# Reading a Helical Minibinder Against a Plasmid Stabilization Protein

## How the starting design sits

The target is a bacterial plasmid stabilization protein, or possibly one domain of it; proteins with this name often belong to toxin–antitoxin systems. The binder is a 75-residue helical minibinder. Every structure and every effect on binding described here comes from calculation, not from an experiment.

Target sequence: MPADKYQVRFLSIAEEDFTEIISFIAADNPTAAFAMANKIEKNLELLSENPNLGRIPREEEIRILGYRYLIVQNYLIFYTMEEKTIFVHRILHGARNYKTLL

Starting design: METDEEIKARFERIEALIAADRIDEAAAEIDRVFDEAGASMTPSLRRQFRALTIALIKGTLNYRRKQAEERRRRQ

A model of the two together, with the target as the first chain:
């Protein structure tokens, strides 16, 4: 069993992002909503085992703040790391102008 | 077609499955309700069903995370 994984914590706005995404999908397809939720969770579990899996943003303004992000289908999961904890800041659709939202 | 009361009874069964930690069965029942009764739901029932689905998803993820944290602490 893994003994020294990073903890994953959602900021409150990331929790709201997650709820909005799942709610949007569930309105038309509950099975797809479960699948997306599970895929996000699986990727966060992988991240807890290897916090550097995420991509480094191209934008200097975001990069210098320590952000990384995962890509899960059409969504970007933005996070930072601090003392064995991964903080999920936002979960945003990849087509959005996420610079203004971080 | 199912009546509103029959649909509400299925929602109650899903809630009971969640309470009993039978998450895979709750998810399967949600899928069946959507497939079998989705066209019959009033807008009010659709909102309730969506809320139930979201609550199950979030509850499932929180439960899995707590169990993983407990395993780490016991090591």
């Amino acid at each position: 069993m893994p003994a020294d994984k990073y903890q994953v914590r959602f900021l409150s706005i990331a929790e709201e992002d997650f709820t909005e995404i799942i709610s949007f999908i569930a309105a038309d397809n509950p099975t797809a909503a479960f699948a997306m939720a599970n895929k996000i969770e699986k990727n966060l579990e992988l991240l807890s085992e290897n916090p550097n899996l995420g991509r480094i943003p191209r934008e200097e303004e975001i990069r210098i703040l320590g952000y990384r992000y995962l890509i899960v289908q059409n969504y970007l999961i933005f996070y930072t790391m601090e003392e064995k904890t991964i903080f999920v800041h936002r979960i945003l659709h990849g087509a959005r102008n996420y610079k203004t939202l971080l | 077609m199912e009546t509103d009361e029959e649909i509400k009874a299925r929602f109650e069964r899903i809630e009971a499955l969640i309470a009993a930690d039978r998450i895979d069965e709750a998810a399967a029942e949600i899928d069946r309700v959507f497939d079998e009764a989705g066209a019959s739901m009033t807008p009010s029932l659709r909102r309730q069903f969506r809320a139930l689905t979201i609550a199950l998803i979030k509850g499932t993820l929180n439960y899995r995370r707590k169990q993983a944290e407990e395993r780490r602490r016991r090591q």

In the starting model, helices 2 and 3 of the binder lie against target helices, covering a largely nonpolar patch that includes Ile22, Ala27, Pro30, Ala33 and Phe34. On helix 2, the binder's Ala27, Ile30 and Phe34 supply nonpolar contacts, while Asp31 hydrogen-bonds to the target's Thr31. On helix 3, Ile57 reaches the target's Ile22, Ala33 and Phe34, with Phe49, Thr53, Ile54 and Leu56 around it. Lys58 packs on the target's Phe18 and hydrogen-bonds to Thr19. Helix 4 contributes Arg64, which hydrogen-bonds to the target's Asn38, and Arg72, which sits near Lys5, a residue of the same charge.

Each variant below is compared with the best sequence so far, called the parent sequence. At first, that is the starting design.

## Positions 30 and 64, on helices 2 and 4

The first variant is I30V + R64Y. In the parent sequence, Ile30 packs on the target's Pro30 and Phe34, and Arg64 hydrogen-bonds to Asn38. The pair is predicted to weaken binding, so the parent sequence stays. The model gives no dependable placement for either new side chain, so the contacts cannot explain the result, and the pair alone cannot say which change matters.

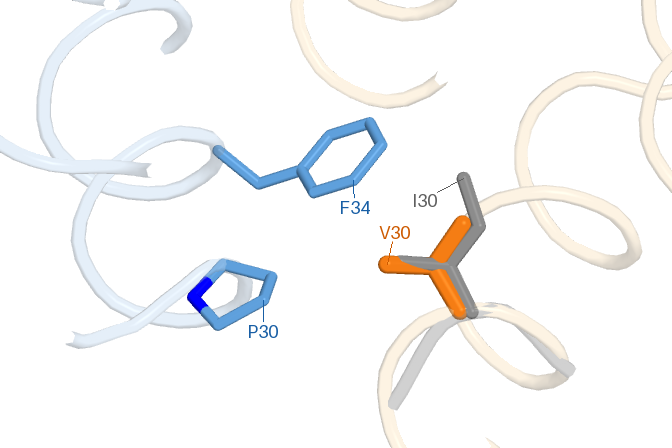
Close-up of I30V laid onto the earlier design's pose, with the old side chain in gray, the new one in orange, and the target's Pro30 and Phe34 in blue. Dashes in these pictures mark polar contacts in a single prediction; the description keeps to bonds found in a majority of the models.

The next variant carries R64Y alone, again replacing the arginine that hydrogen-bonds to the target's Asn38. It too is a poorer predicted binder, and the parent sequence is kept. Tyr64 has no reliably modelled position. A likely cost is the loss of arginine's positive charge and its polar contact, near a surface that also carries Glu41 and Glu45.

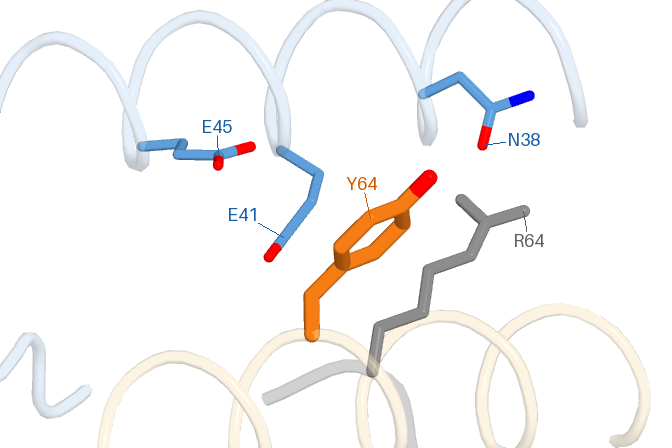
Close-up of R64Y laid onto the earlier design's pose, with the target's Asn38, Glu41 and Glu45.

## Positions 57, 34 and 27, around the target's Phe34

The next change is I57T, on helix 3. Ile57 packs on the target's Ile22, Ala33 and Phe34, all nonpolar. The modelled interaction gets weaker with threonine, and the change is not carried forward. No trustworthy contacts can be read for Thr57, but its hydroxyl probably suits this greasy surroundings less well than isoleucine's all-hydrocarbon side chain.

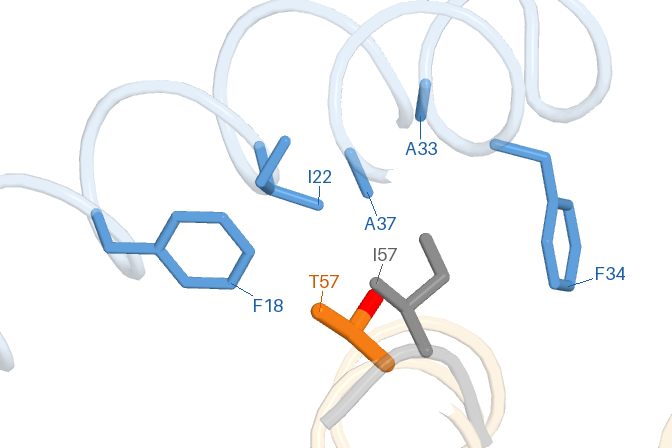
Close-up of I57T laid onto the earlier design's pose, with the target's Phe18, Ile22, Ala33, Phe34 and Ala37.

F34L turns to helix 2, where the binder's Phe34 packs on the target's Asp28, Asn29 and Pro30. This change is computed to be unfavorable, and the parent sequence still stands. The model does not settle on a placement for Leu34. One plausible reason is the loss of the flat aromatic ring, a kind of surface that often packs well against proline.

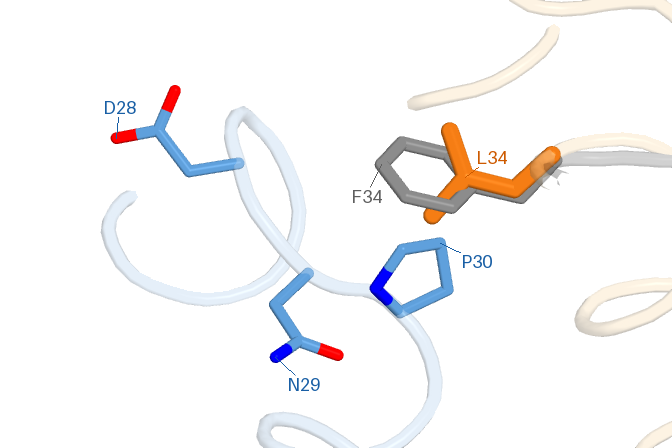
Close-up of F34L laid onto the earlier design's pose, with the target's Asp28, Asn29 and Pro30.

Next comes F34W + R64Y, which places a larger aromatic at position 34 and brings back the tyrosine at 64. The old residues are the same Phe34, on Asp28, Asn29 and Pro30, and the same Arg64, bonded to Asn38. The pair is predicted to strengthen binding by a large margin and becomes the new parent sequence. Trp34 packs on the target's Asp28 and Pro30, and Tyr64 packs on Phe18. Nearby, Asn62 now packs on Glu41 and hydrogen-bonds to it through its backbone, while the side chain of Tyr63 hydrogen-bonds to the backbone of the target's Phe10. Ile30 loses its packing on Pro30, and Arg72 no longer sits close to Lys5. Since R64Y alone does worse in the starting design, tyrosine at 64 seems to depend on its context, but F34W is not tested alone, so the gain belongs to the pair.

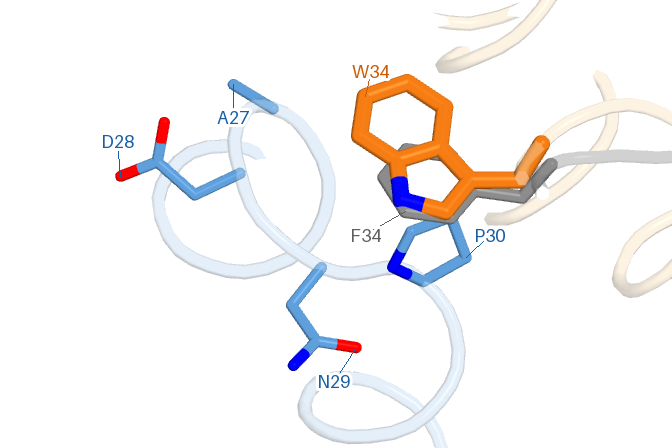
Close-up of F34W, with the target's Ala27, Asp28, Asn29 and Pro30.

A27V follows, also on helix 2. In the current parent sequence, the binder's Ala27 makes no steady contact with the target. The valine variant is a better predicted binder and is carried forward. Val27 packs on the target's Phe34, and Ile57 gains contact with Ile22. The likely reason is simple: valine offers more nonpolar surface than alanine to an aromatic neighbor.

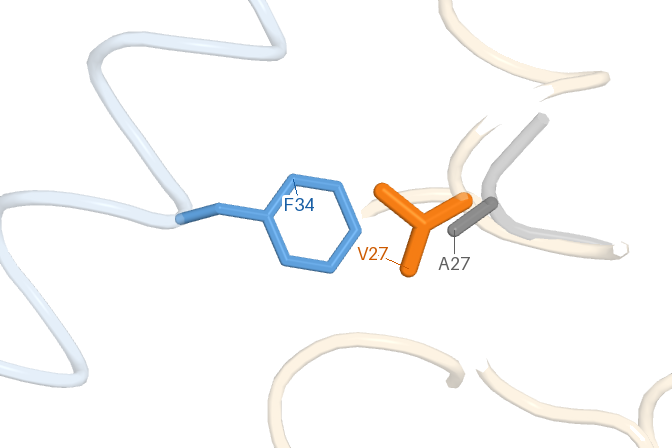
Close-up of A27V, with the target's Phe34.

## Position 62, facing Glu41 and Glu45

N62Y is a change on helix 4. Asn62 hydrogen-bonds to the target's Glu41 through its backbone, packs on the same residue, and hydrogen-bonds to Glu45. Tyrosine is predicted to weaken binding here, so asparagine remains. Tyr62 keeps the backbone bond to Glu41 but loses the other two contacts. Its neighbor Tyr63 also gives up the hydrogen bond to the backbone of Phe10 and shifts its packing from Arg9 to Val8. Small gains by Ile30 on Phe34 and Lys58 on Thr19 do not appear to compensate. The bulk of tyrosine may disturb an arrangement that the smaller, polar asparagine allows.

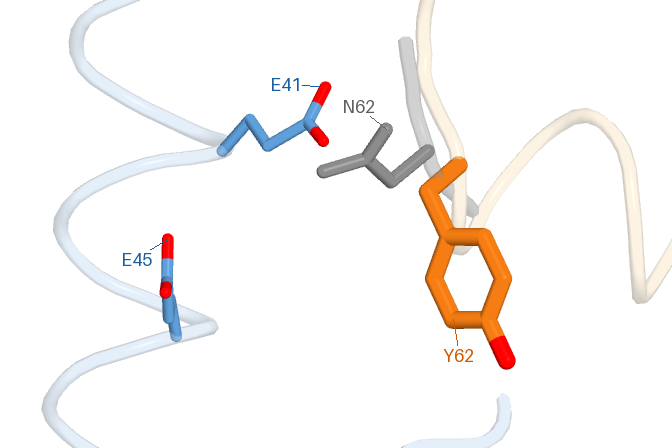
Close-up of N62Y, with the target's Glu41 and Glu45.

## Helix 3 and its neighbors, from Thr19 to Phe34

T53S removes a single methyl group. Thr53 packs on the target's Pro30 and Phe34. Despite its modest size, the change is computed to be strongly unfavorable, and threonine stays. Ser53 has no dependable modelled contacts. The missing methyl is probably part of the cost, since it is the nonpolar portion of threonine, though the size of the drop is hard to explain from that alone.

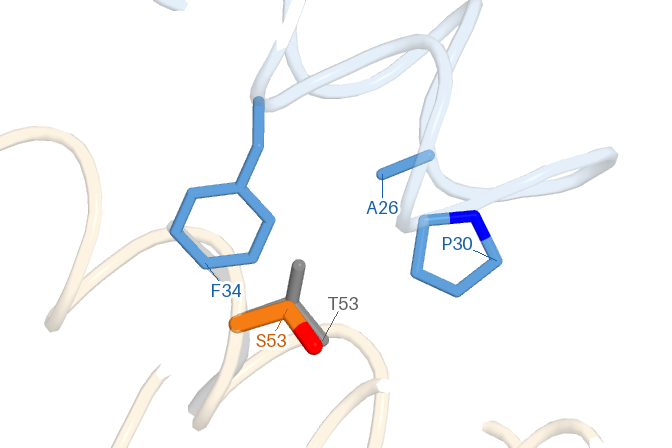
Close-up of T53S, with the target's Ala26, Pro30 and Phe34.

I54Y puts a large aromatic where Ile54 packs on the target's Ser23. The modelled interaction gets much weaker, and the parent sequence is unchanged. Tyr54 cannot be placed with confidence; a side chain of that size may simply be too large for the space that isoleucine fills.

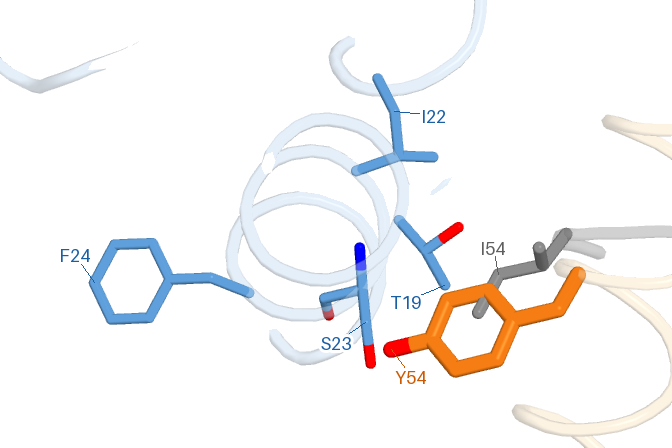
Close-up of I54Y laid onto the earlier design's pose, with the target's Thr19, Ile22, Ser23 and Phe24.

I30V now appears by itself, in a parent sequence that already has Val27, Trp34 and Tyr64. Here Ile30 makes only marginal contact with the target's Pro30 and Phe34. The change is predicted to strengthen binding, and Val30 is carried forward. Its own contacts stay just as marginal, so they do not account for the gain. Elsewhere, Tyr64 picks up a hydrogen bond to the target's Glu15, which may contribute.

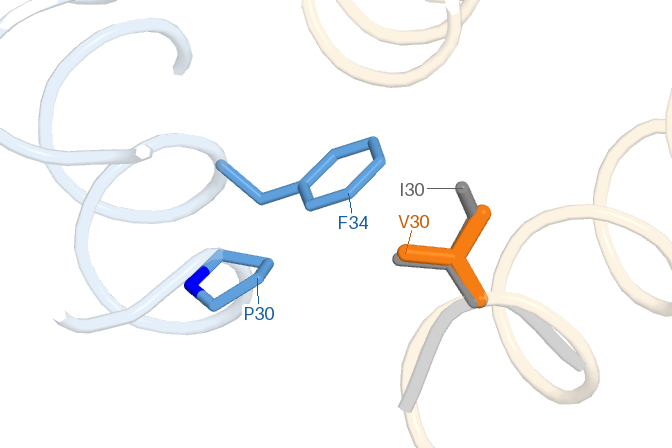
Close-up of I30V, with the target's Pro30 and Phe34.

The next variant is I54L + Y64W. Ile54 packs on Ser23, while Tyr64 packs on the target's Glu15 and Phe18 and hydrogen-bonds to Glu15. Together the changes make a poorer predicted binder, and neither is kept. Leu54 moves its packing to Thr19 and Ile22. Trp64 still packs on Glu15 and Phe18 but lacks the hydrogen bond, and Asn62 loses its bond to Glu45. Those lost polar contacts may explain the result, but the pair does not show which change is responsible.

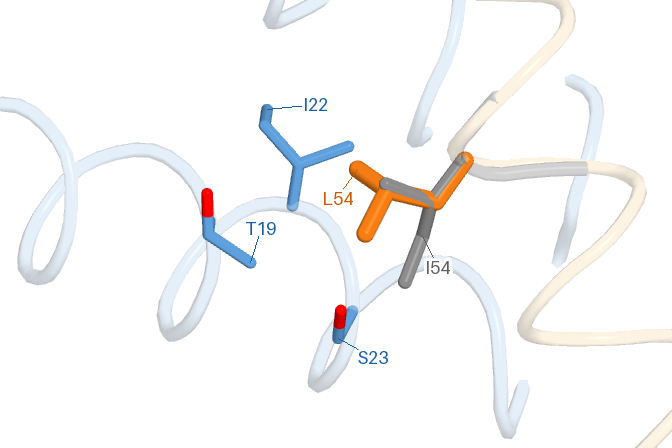
Close-up of I54L, with the target's Thr19, Ile22 and Ser23.

F49L tests the start of helix 3, where Phe49 lightly grazes the target's Pro30. Leucine is computed to be far less favorable, so phenylalanine stays. Leu49 grazes Pro30 in the same way, and several neighbors even gain packing: Arg50 and Thr53 on Ala26, and Ile57 on Phe18. Against that, Tyr63 loses its backbone hydrogen bond to Glu41, and Tyr64 loses its packing and hydrogen bond at Glu15. These distant losses may matter more than anything visible at position 49.

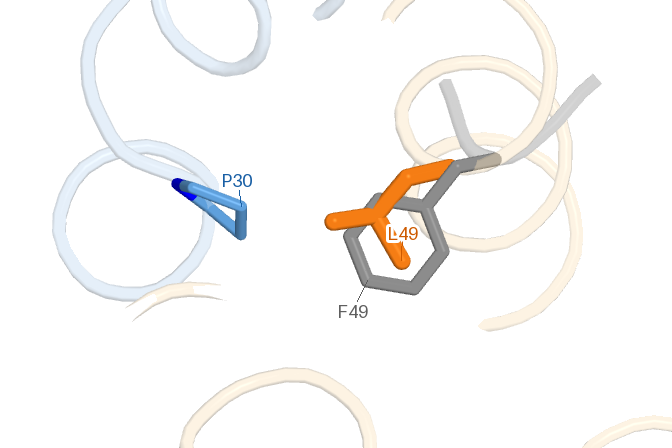
Close-up of F49L, with the target's Pro30.

L56V trims a residue that packs on the target's Phe34. The shorter side chain gives a better predicted binder, and Val56 joins the parent sequence. It still packs on Phe34, and Val30 now does so more firmly. Perhaps the smaller residue lets its neighbor share the same aromatic surface.

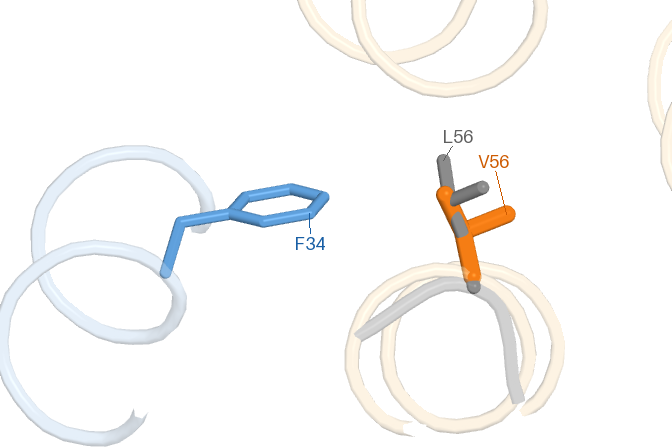
Close-up of L56V, with the target's Phe34.

R50M swaps a charged side chain for a nonpolar one. Arg50 packs on the target's Ser23 and Ala27. Methionine is predicted to weaken binding, and arginine is retained. Yet Met50 keeps both contacts and adds Ala26, while Ile54 gains Ile22 and Leu61 gains Asn38. The listed contacts therefore do not explain the loss.

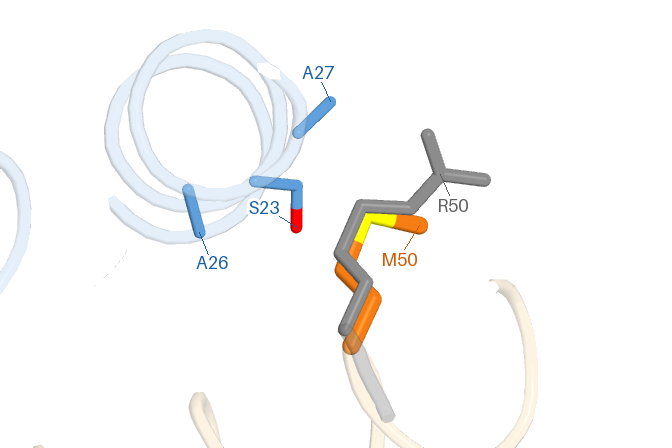
Close-up of R50M, with the target's Ser23, Ala26 and Ala27.

## Position 63, beside the strand at Phe10

Y63L removes an aromatic ring and its hydroxyl. The side chain of Tyr63 packs on the target's Phe10 and hydrogen-bonds to that residue's backbone, while its own backbone bonds to Glu41. With leucine, the modelled interaction becomes much weaker, and tyrosine stays. Leu63 keeps the backbone bond and packs on Val8, Glu41 and Leu44. Gln67 takes over contact with Phe10, including a bond to its backbone, and also hydrogen-bonds to Glu15. The replacement contacts seem not to make up for tyrosine's combination of aromatic packing and side-chain hydrogen bonding.

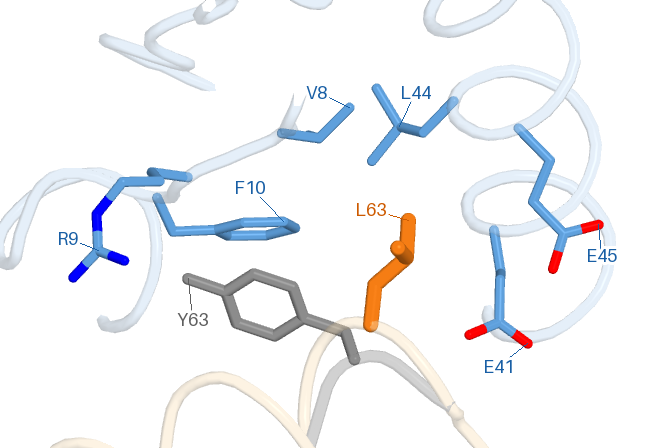
Close-up of Y63L, with the target's Val8, Arg9, Phe10, Glu41, Leu44 and Glu45.

## Position 57, between Ile22 and Phe34

I57W returns to the isoleucine that packs on the target's Ile22, Ala33 and Phe34. Tryptophan is computed to be highly unfavorable there, and the parent sequence holds. No reliable position emerges for Trp57, which is probably too bulky for the space.

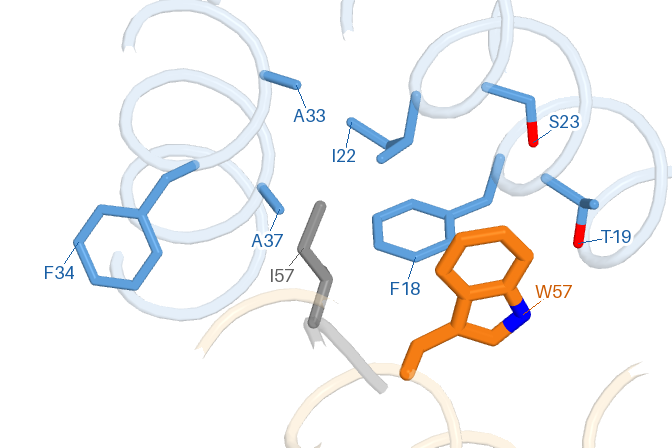
Close-up of I57W, with the target's Phe18, Thr19, Ile22, Ser23, Ala33, Phe34 and Ala37.

I57L keeps the side chain nonpolar and the same size, changing only where it branches. The parent contacts are again Ile22, Ala33 and Phe34. Leucine is a much poorer predicted binder, and isoleucine remains. Leu57 touches the same three target residues, and Phe49 gains packing on Pro30. However, Lys58 loses its hydrogen bond to Thr19, and Tyr63 loses its backbone bond to Glu41, which may account for part of the drop.

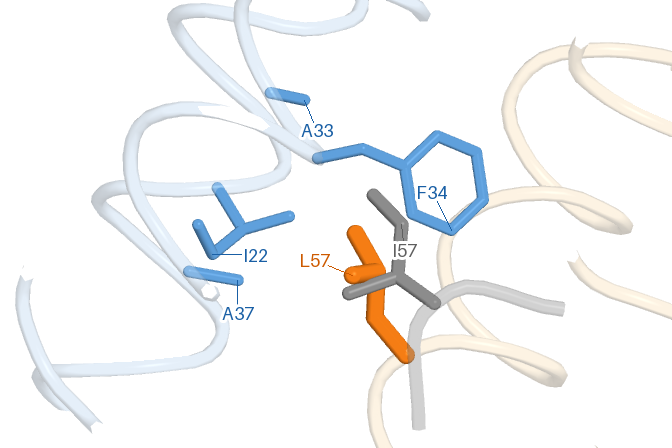
Close-up of I57L, with the target's Ile22, Ala33, Phe34 and Ala37.

## The best design

The best design overall is the parent sequence that emerged from L56V. It differs from the start by A27V, I30V, F34W, L56V and R64Y, and is predicted to bind far more strongly.

Final design: METDEEIKARFERIEALIAADRIDEAVAEVDRVWDEAGASMTPSLRRQFRALTIAVIKGTLNYYRKQAEERRRRQ

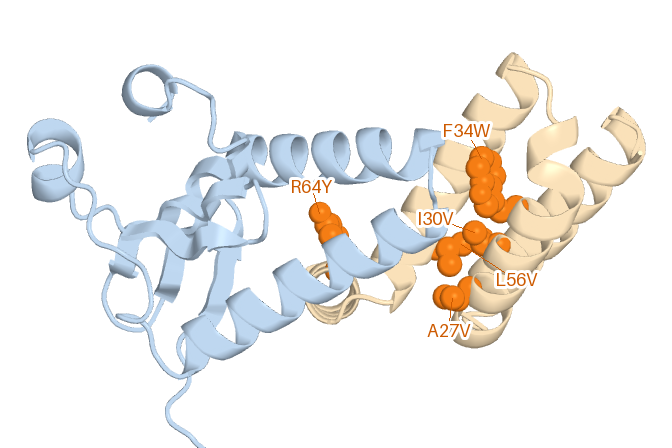
The whole final complex, with the target in pale blue, the binder in pale orange, and the side chains that differ from the start as orange spheres.

## What this target wants from a binder

The predictions favor a compact nonpolar face against the target's Phe34 and its neighbors. Valine at 27, 30 and 56 suits that surface, although the benefit of Val30 appears only once Val27, Trp34 and Tyr64 are present. Position 57 is the most demanding: isoleucine is favored over polar threonine, bulky tryptophan and even leucine. Threonine at 53 is favored over serine, and isoleucine at 54 over tyrosine; leucine at 54 remains unresolved because it was tried only alongside another change.

Near Asp28 and Pro30, an aromatic residue at 34 looks best. Leucine is poorer than phenylalanine, and tryptophan succeeds together with Tyr64. That tyrosine is not a safe choice by itself, since it does worse in the starting design. Phenylalanine at 49 and arginine at 50 are also worth keeping, though their direct contacts do not show why.

On helix 4, the predictions favor a small polar asparagine at 62, facing Glu41 and Glu45, and a tyrosine at 63 that can both pack on Phe10 and hydrogen-bond to its backbone. What to avoid is extra bulk at 54, 57 and 62, lost nonpolar surface at 53 and 57, and any change judged only by its own contacts, because several poorer variants keep theirs while hydrogen bonds elsewhere disappear.